The target was the J domain of the chaperone protein DnaJ from Leptospira borgpetersenii serovar Hardjo-bovis.

Target sequence: SYYDILGVSKSANDEEIKSAYRKLAIKYHPDKNKGNKESEEKFKEATEAYEILRDPKKRQAYDQFG

Starting antibody Fv, numbered sequentially along each chain: VH: QVQLQQSGPEVVKPGASVKMSCKASGYNAKYYFIHWVRQKPGQGLDWIGYILLGYGLADYDEKFKGKATLTSDTSTSTAYMELSSLRSEDTAVYYCARFGKLFSKEPSDDYWGQGTLVTVSS VL: DIVMTQSPDSLAVSLGERVTMNCKSSQSLFDDDDDGNRLAWYQQKPGQSPKLLIYWASNRASGVPDRFSGSGSGTDFTLTISSVQAEDVAVYYCQQFNFPSTFGGGTKLEIK

Backbone model:
């Protein structure tokens, strides 16, 4: 799930979600990982999860339809 | 060479909006945050927010929500900031920057644009 | 937001003197994951963009002279210039570079 991708609970508040995303974005950033393809995919995956979970309407839809 | 080239100065009246640009070159800008910083005349530096250029994903300091809007165009590697409902106290130089130090303790540097002066004058 | 407080607001020294300036944060800047303090120092001369001097509290950025050094941890940090040169006249800012990032109010350095 997107919650598992960010490593947060399904009940996480906006700040917890934002903080978790920023840690992952830095951890898997191309500069830290020098073009590592697995890290690039994790960066994209975390960014997609955050894009959905940061928006109340998208989050509500995700929680309902998965 | 990493470069951040900002658009030229703006003189506007109170109540107007202004949109400025920050063009990134010399690196693959898609995966990098572009940060925006305000400096009022004779004053210090205020962090406004960032945008993840290739995704258009932006976050803001609370005091700039509703004032600043960050967008990007991946095809031109350009970040934009729009300031709305301008008042005289919004007169400032606005910088864009890439903070290399976020990612590594290895020798690195930051890259700053030259700044865009916005003057709000009646 | 993490509040960054710099002191003094300004100081004037003779060429060749040692200068110290201080930066305090409202909460610890130590990051367990990266084992370091997310604190940077900038130099800004009139009409110019800020220039990074020190990052991760004590690392000198590219091209920064050896006379500049940073120290401290947690909430208390210091920038030291061991022998002030004429070209060091500037305003110096500390920055915490978490998200959201914040800057101190600056310390203005002048030559007597």
């Amino acid at each position: 799930s997107y919650y598992d991708i960010l490593g947060v609970s399904k009940s996480a508040n906006d700040e917890e979600i934002k903080s978790a995303y920023r840690k992952l974005a830095i951890k898997y950033h191309p500069d830290k990982n020098k073009g590592n393809k697995e890290s690039e995919e994790k960066f994209k995956e975390a960014t997609e999860a955050y894009e959905i979970l940061r928006d109340p309407k998208k989050r509500q839809a995700y929680d309902q339809f998965g | 060479q990493v470069q951040l080239q900002q658009s030229g100065p703006e003189v506007v009246k109170p109540g107007a909006s202004v949109k400025m640009s920050c063009k990134a070159s010399g690196y693959n800008a898609k995966y990098y945050f572009i940060h925006w910083v305000r400096q009022k005349p004779g004053q210090g530096l205020d962090w406004i927010g960032y945008i993840l250029l290739g995704y258009g994903l932006a976050d803001y300091d609370e005091k700039f929500k509703g004032k600043a809007t960050l967008t990007s165009d991946t095809s031109t590697s350009t970040a934009y900031m729009e300031l709305s409902s301008l008042r005289s106290e919004d007169t400032a130089v606005y910088y864009c920057a890439r903070f290399g130090k976020l990612f590594s303790k290895e020798p690195s540097d930051d890259y700053w644009g030259q700044g865009t002066l916005v003057t709000v004058s009646s | 937001d993490i509040v960054m407080t710099q002191s003094p607001d300004s100081l004037a020294v003779s060429l060749g003197e040692r200068v110290t300036m201080n930066c305090k944060s409202s909460q610890s800047l130590f990051d367990d994951d990266d084992d370091g303090n997310r604190l940077a120092w900038y130099q800004q001369k009139p009409g110019q963009s800020p220039k990074l001097l020190i990052y991760w509290a004590s690392n000198r950025a590219s091209g920064v002279p050896d006379r500049f050094s940073g120290s401290g941890s947690g909430t208390d940090f210091t920038l030291t210039i061991s022998s002030v040169q004429a070209e060091d006249v500037a305003v110096y800012y500390c920055q915490q570079f978490n998200f959201p990032s914040t800057f101190g109010g600056g310390t203005k350095l002048e030559i007597k």

All structures and binding changes here were predicted by computation, not observed in experiments.

## Candidate 1

VH Y50D and L57Y with VL F99E gave a poorer predicted binder than the starting design, the first reference. Both new acids formed salt bridges with target R22, replacing hydrogen bonds and phenylalanine packing, while VH Y57 kept the leucine's partners. Elsewhere, some packing was gained, but VH Y31 lost target E40 and VH L52 lost target F43. Extra charge pairing apparently did not compensate.

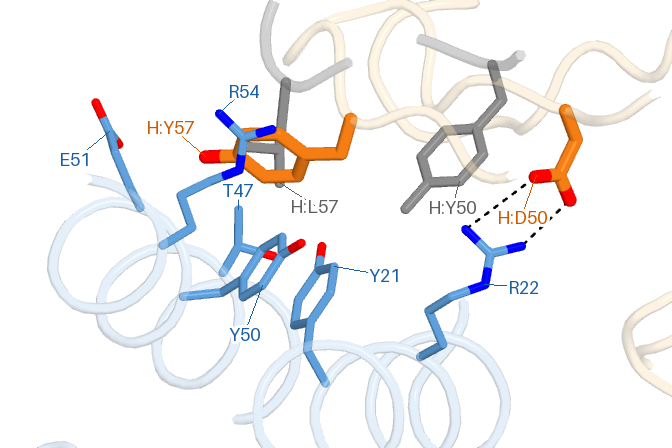
VH L57Y and Y50D near target Y21, R22, Y50 and R54, with old side chains gray, new ones orange and target residues blue. These views use one predicted model apiece and draw its polar contacts as dashes; a bond that most other predictions lack is treated as absent in the text.

## Candidate 2

VH Y55K and F103P were expected to hurt badly, and no reliable pose emerged. VH Y55 in CDR-H2 had rested on target F43 and T47, and VH F103 in CDR-H3 on target I26, H29 and D31. Losing both rings probably stripped away useful packing.

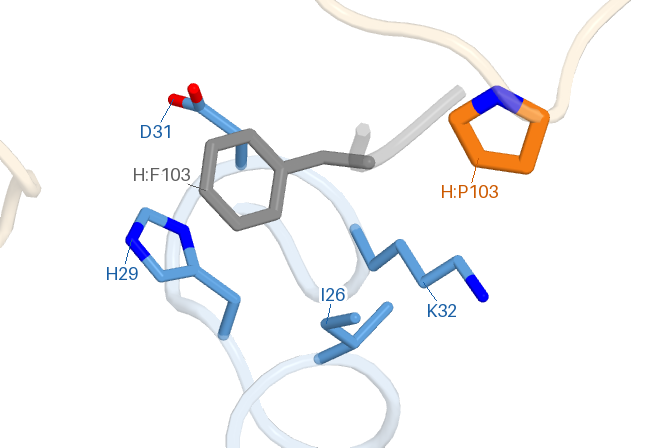
VH F103P, overlaid on the reference pose, beside target I26, H29, D31 and K32.

## Candidate 3

Combining VH Y31K and Y32F with VL D33G made a far poorer predicted binder, without a dependable pose. In CDR-H1, VH Y31 had packed against target P30, E40, F43 and K44; lysine may have been repelled by the last. VH Y32F removed a hydroxyl that could bond to target D31. VL D33 had only grazed target K23.

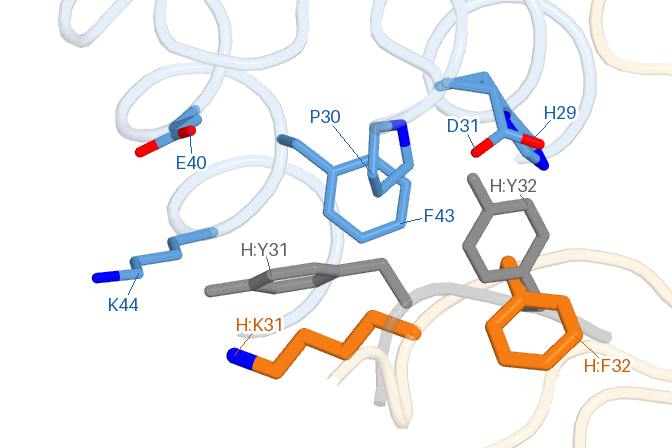
VH Y31K and Y32F near target H29, P30, D31, E40, F43 and K44.

## Candidate 4

VH Y50H, A58V and D59S were expected to hurt severely, leaving the binding mode uncertain. VH Y50 had hydrogen-bonded to target R22, and the VH A58 backbone to target R54. VH D59 had bridged both arginines and bonded to target Y50. Serine cannot balance their charge, a plausible but unisolated cause.

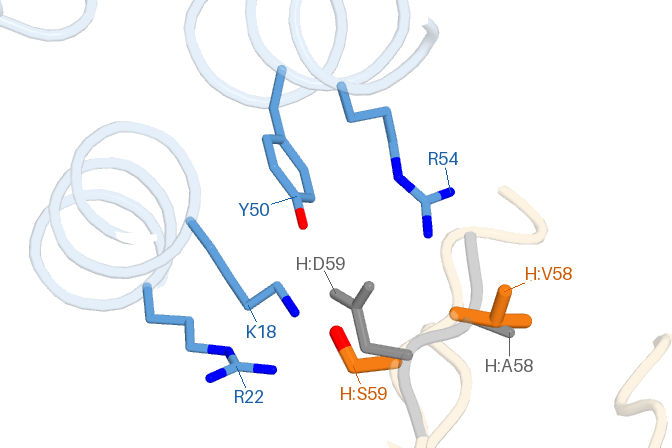
VH D59S and A58V, superimposed on the reference pose, near target K18, R22, Y50 and R54.

## Candidate 5

With VH L57V and VL F99L, the candidate was a poorer predicted binder. Leucine at VH 57 had reached target Y21, Y50 and R54; the shorter valine met only Y50 and E51, perhaps filling the site less well. VL L99 kept its contacts with target R22, but VL R38 approached the like-charged target K32.

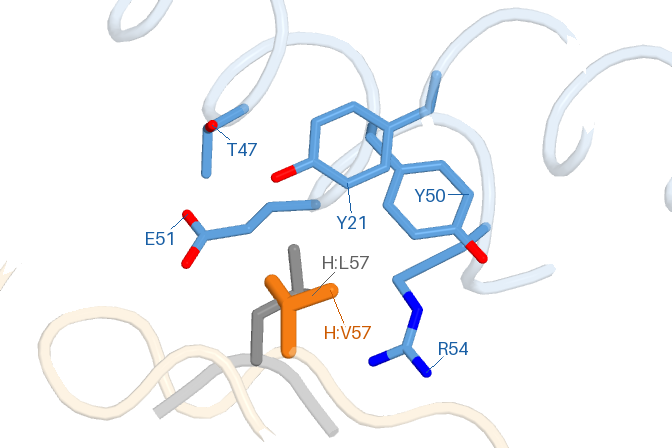
VH L57V among target Y21, Y50, E51 and R54.

## Candidate 6

VH L57I, A58Q and F103N were expected to hurt greatly, and the complex could not be modelled with confidence. Isoleucine branches closer to the backbone than leucine and may have fitted target Y21, Y50 and R54 poorly. Asparagine at VH 103 offered little nonpolar surface for target I26 and H29.

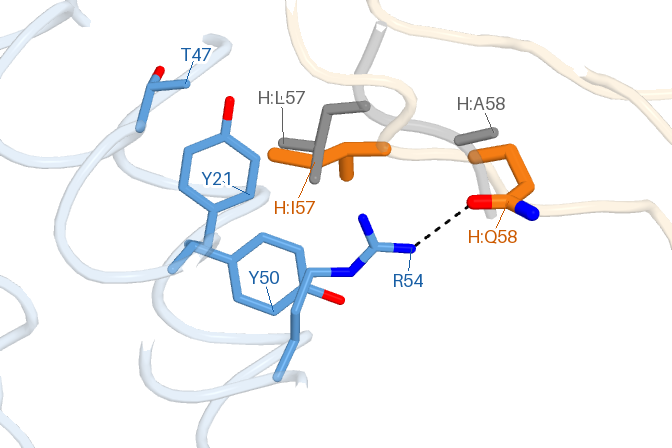
VH L57I and A58Q near target Y21, Y50 and R54.

## Candidate 7

Pairing VH Y31W with VL F99V produced a much poorer predicted binder with no trustworthy pose. Tryptophan may have been too bulky for the tyrosine's place by target P30 and F43, or valine too short to cover target R22 as phenylalanine had.

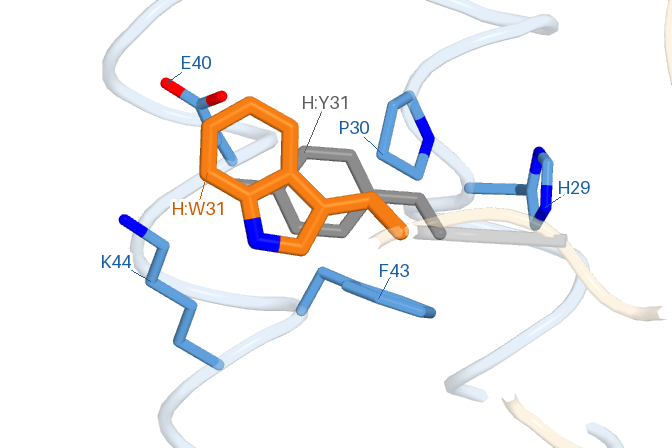
VH Y31W beside target P30, E40, F43 and K44.

## Candidate 8

VH Y50F and VL F99L were expected to hurt. Without its hydroxyl, VH 50 lost the hydrogen bond to target R22 and hardly reached it. VL L99 held R22 and added target I26. As in candidate 5, VL R38 neared target K32 and VH Y31 stopped packing on target E40, so the shared leucine may have shifted the fit.

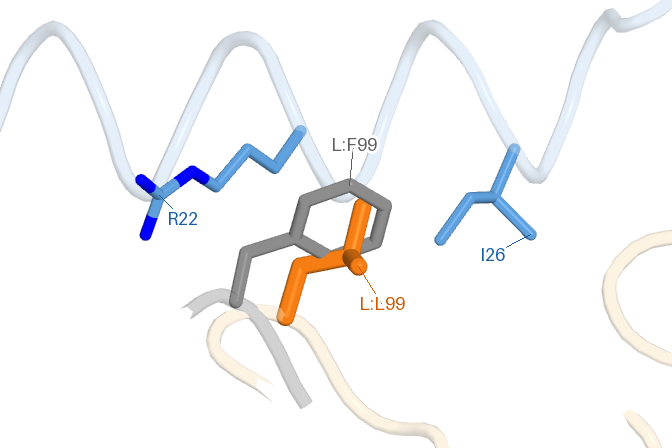
VL F99L against target R22 and I26.

## Candidate 9

The CDR-H1 substitutions VH A29V, Y31N and Y32S yielded a poorer predicted binder. VH N31 still touched target P30 and F43 but lost the tyrosine's contacts with target H29, E40 and K44. VH S32 gave up target H29 and D31, and VH 29 made no lasting contact either way. The thinner interface was a possible cause.

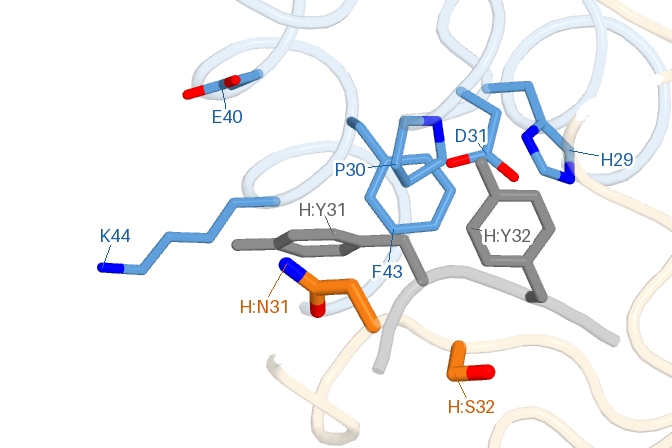
VH Y31N and Y32S near target H29, P30, D31 and F43.

## Candidate 10

VH A29F and Y32S with VL F30Y were expected to help, and this became the reference. Serine again lost the tyrosine's packing on target H29 and D31 and its hydrogen bond to D31, while the other two positions stayed off the target. Contacts did not explain the gain, though it suggested VH Y32 was dispensable.

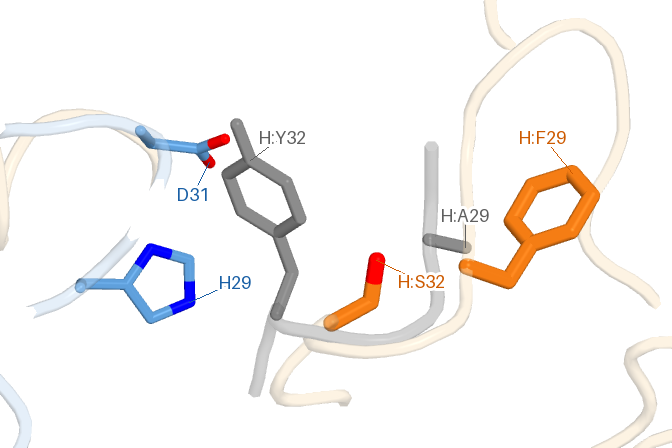
VH Y32S and A29F, shown with target H29 and D31.

## Candidate 11

VH Y55F and F103Y plus VL D34N made a far poorer predicted binder than the new reference, with an unresolved pose. The ring at VH 55, on target T47, lost a hydroxyl, and that at VH 103, by target I26 and H29, gained one. Neutralizing VL D34 in CDR-L1 ruled out its salt bridge with target K32, possibly the costlier change.

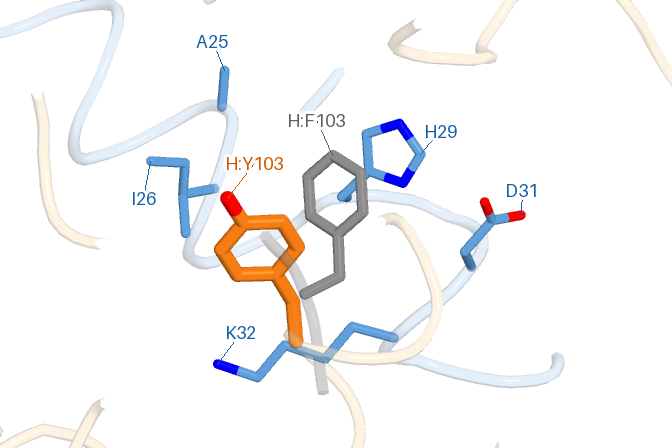
VH F103Y near target I26, H29, D31 and K32.

## Candidate 12

VH Y55Q, D59L and R98Q were expected to hurt heavily, and no convincing pose was found. Besides taking a ring from target T47, they removed the charges behind the salt bridges from VH D59 to target R22 and R54 and from VH R98 to target D31. Leucine seemed ill suited to sit between two arginines.

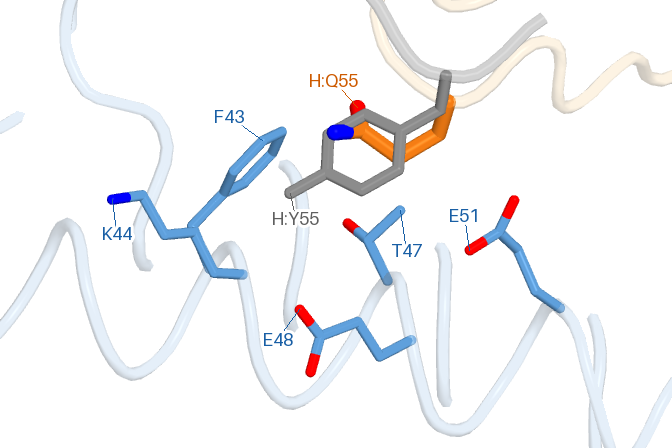
VH Y55Q, placed on the reference pose, near target F43, K44 and T47.

## Candidate 13

VH Y31L with VL S101T gave a better predicted binder, and both were carried forward. Leucine kept the packing on target P30 and F43 while dropping the tyrosine's contacts with target H29, E40 and K44. VL 101 had no stable contact before or after. Covering the nonpolar patch apparently sufficed, though neither substitution could be credited alone.

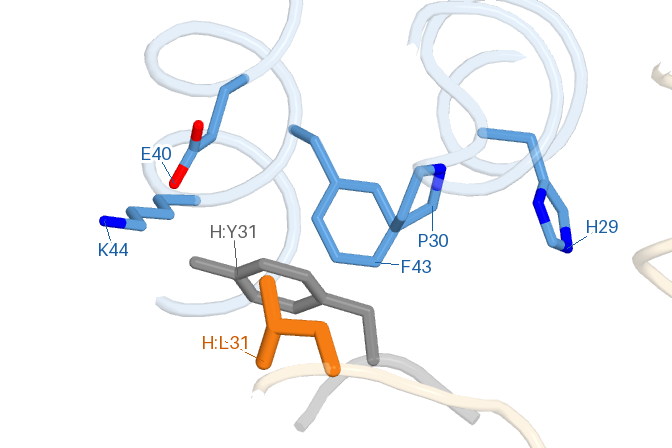
VH Y31L by target P30, E40, F43 and K44.

## Candidate 14

The reversion VH L31Y, together with VH L102E, left predicted binding essentially unchanged, so the reference stood. Tyrosine recovered its hydrogen bonds to target H29 and E40 and its broader packing, while VH 102 stayed clear of the target. Those extra contacts brought no evident benefit, suggesting that either residue suited VH 31.

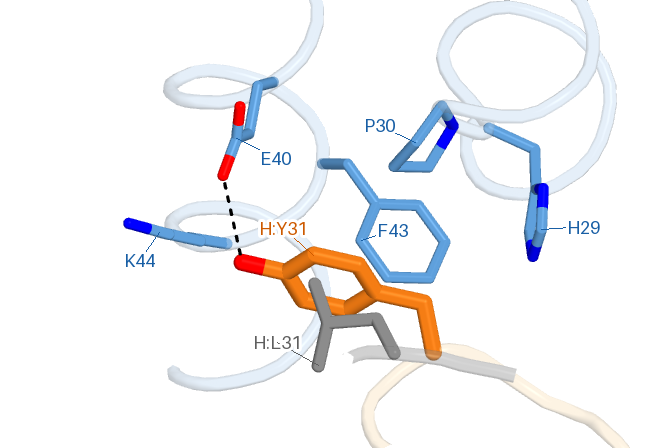
VH L31Y with target H29, P30, E40, F43 and K44.

## Candidate 15

VH G100L and K101S with VL F99H were expected to hurt sharply, with the pose left in doubt. VH G100 had lightly brushed target H29 and D31, so leucine may have crowded that loop. Serine removed a positive charge near D31, and histidine put a more polar ring where VL F99 had packed on target R22 and I26.

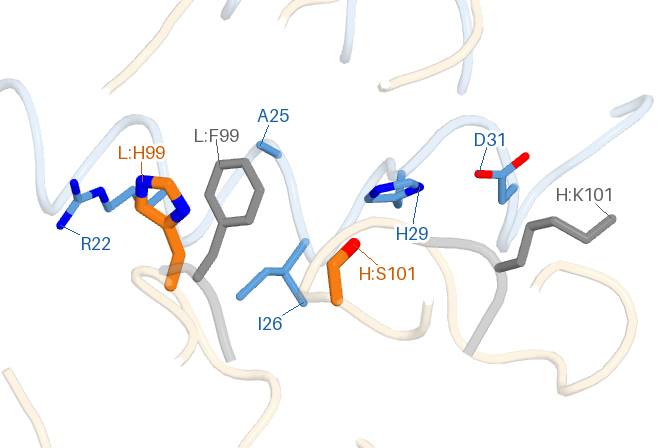
VL F99H and VH K101S, mapped onto the reference pose, near target R22, I26 and D31.

## Candidate 16

VH K30T, R98Y and L102E produced a better predicted binder, which became the reference. At VH 98, a hydrogen bond replaced the salt bridge to target D31. VH Y27 also gained a bond to D31, and VH Y50 regained one to target R22, while VH 30 and 102 remained out of contact. Two tyrosines may have served the aspartate well, although the substitutions also lowered the binder's net charge.

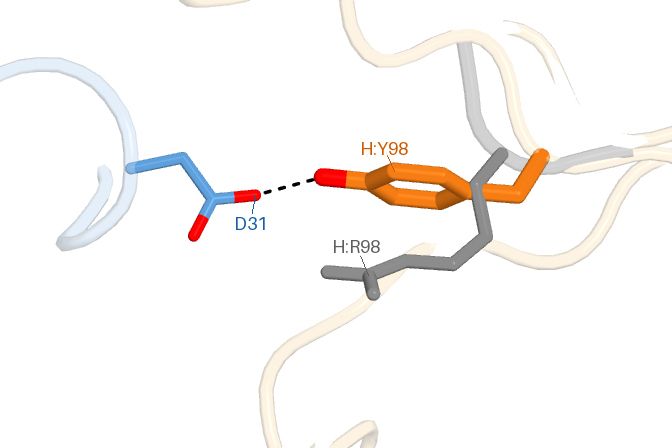
VH R98Y beside target D31.

## Candidate 17

VH L31D and Y55Q were expected to hurt. The aspartate kept the leucine's backbone bond to target H29 and its packing on P30 and F43, but lost target E40. Charge probably suited this nonpolar patch, next to an acid, poorly. VH Q55 still met target T47, while VH Y50 lost its bond to target R22.

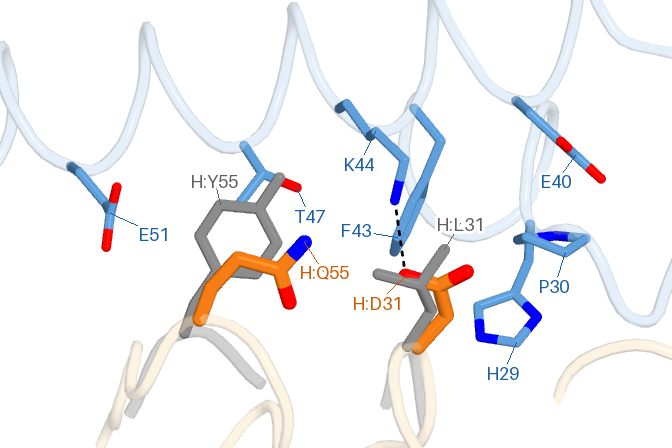
VH L31D and Y55Q near target P30, E40, F43 and T47.

## Candidate 18

VH Y27E, Y50M and F103Y resulted in a poorer predicted binder. VH E27 lost the hydrogen bond to target D31, and VH M50 packed on target R22 without bonding to it. VH Y103 kept target I26 and H29 but traded a backbone bond with target K32 for packing. The lost hydrogen bonds may have outweighed new packing by VH F33 on target Y21 and A25.

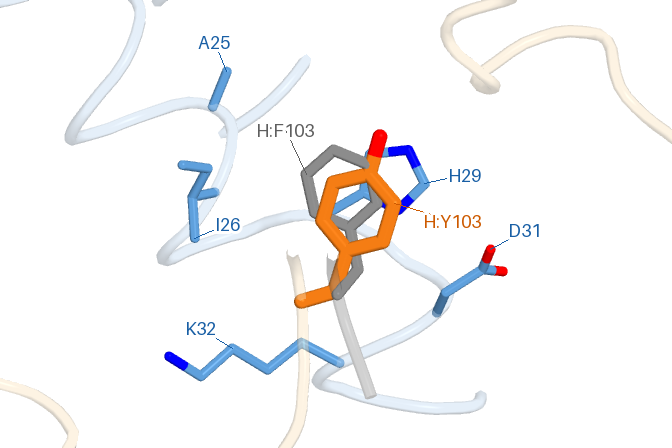
VH F103Y among target I26, H29 and K32.

## What the predictions favored

Candidate 16 was best overall, a far better predicted binder than the start, with a confidently modelled interface. It carried VH A29F, K30T, Y31L, Y32S, R98Y and L102E, and VL F30Y and S101T.

Final sequence: VH: QVQLQQSGPEVVKPGASVKMSCKASGYNFTLSFIHWVRQKPGQGLDWIGYILLGYGLADYDEKFKGKATLTSDTSTSTAYMELSSLRSEDTAVYYCAYFGKEFSKEPSDDYWGQGTLVTVSS VL: DIVMTQSPDSLAVSLGERVTMNCKSSQSLYDDDDDGNRLAWYQQKPGQSPKLLIYWASNRASGVPDRFSGSGSGTDFTLTISSVQAEDVAVYYCQQFNFPTTFGGGTKLEIK

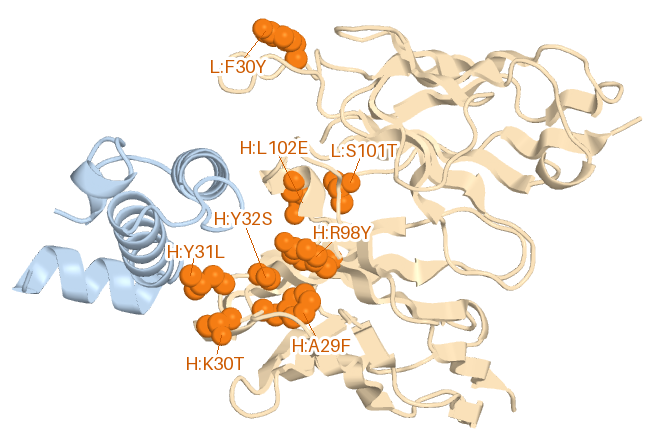
The final complex, with the target pale blue, the binder pale orange and side chains differing from the start as orange spheres.

Because substitutions came in groups, each positional preference remained an inference. On the target's helices, the predictions favored an acid at VH 59 between target R22 and R54, tyrosine at VH 50 bonding to R22, and phenylalanine at VL 99 covering R22 and I26. They also favored leucine at VH 57 against target Y21, Y50 and R54, and tyrosine at VH 55 on target T47.

Around the target's loop, they favored leucine or tyrosine at VH 31 over target P30 and F43, and phenylalanine at VH 103 on target I26 and H29. Tyrosines at VH 27 and 98 donated hydrogen bonds to target D31, and an acid at VL 34 paired with target K32.

The changes to avoid were those seen only in poorer predicted binders: neutralizing VH D59 or VL D34, adding acids around target R22, putting charge or tryptophan at VH 31, enlarging VH G100, and replacing VH Y50, Y55, L57 or F103 or VL F99, even with similar side chains.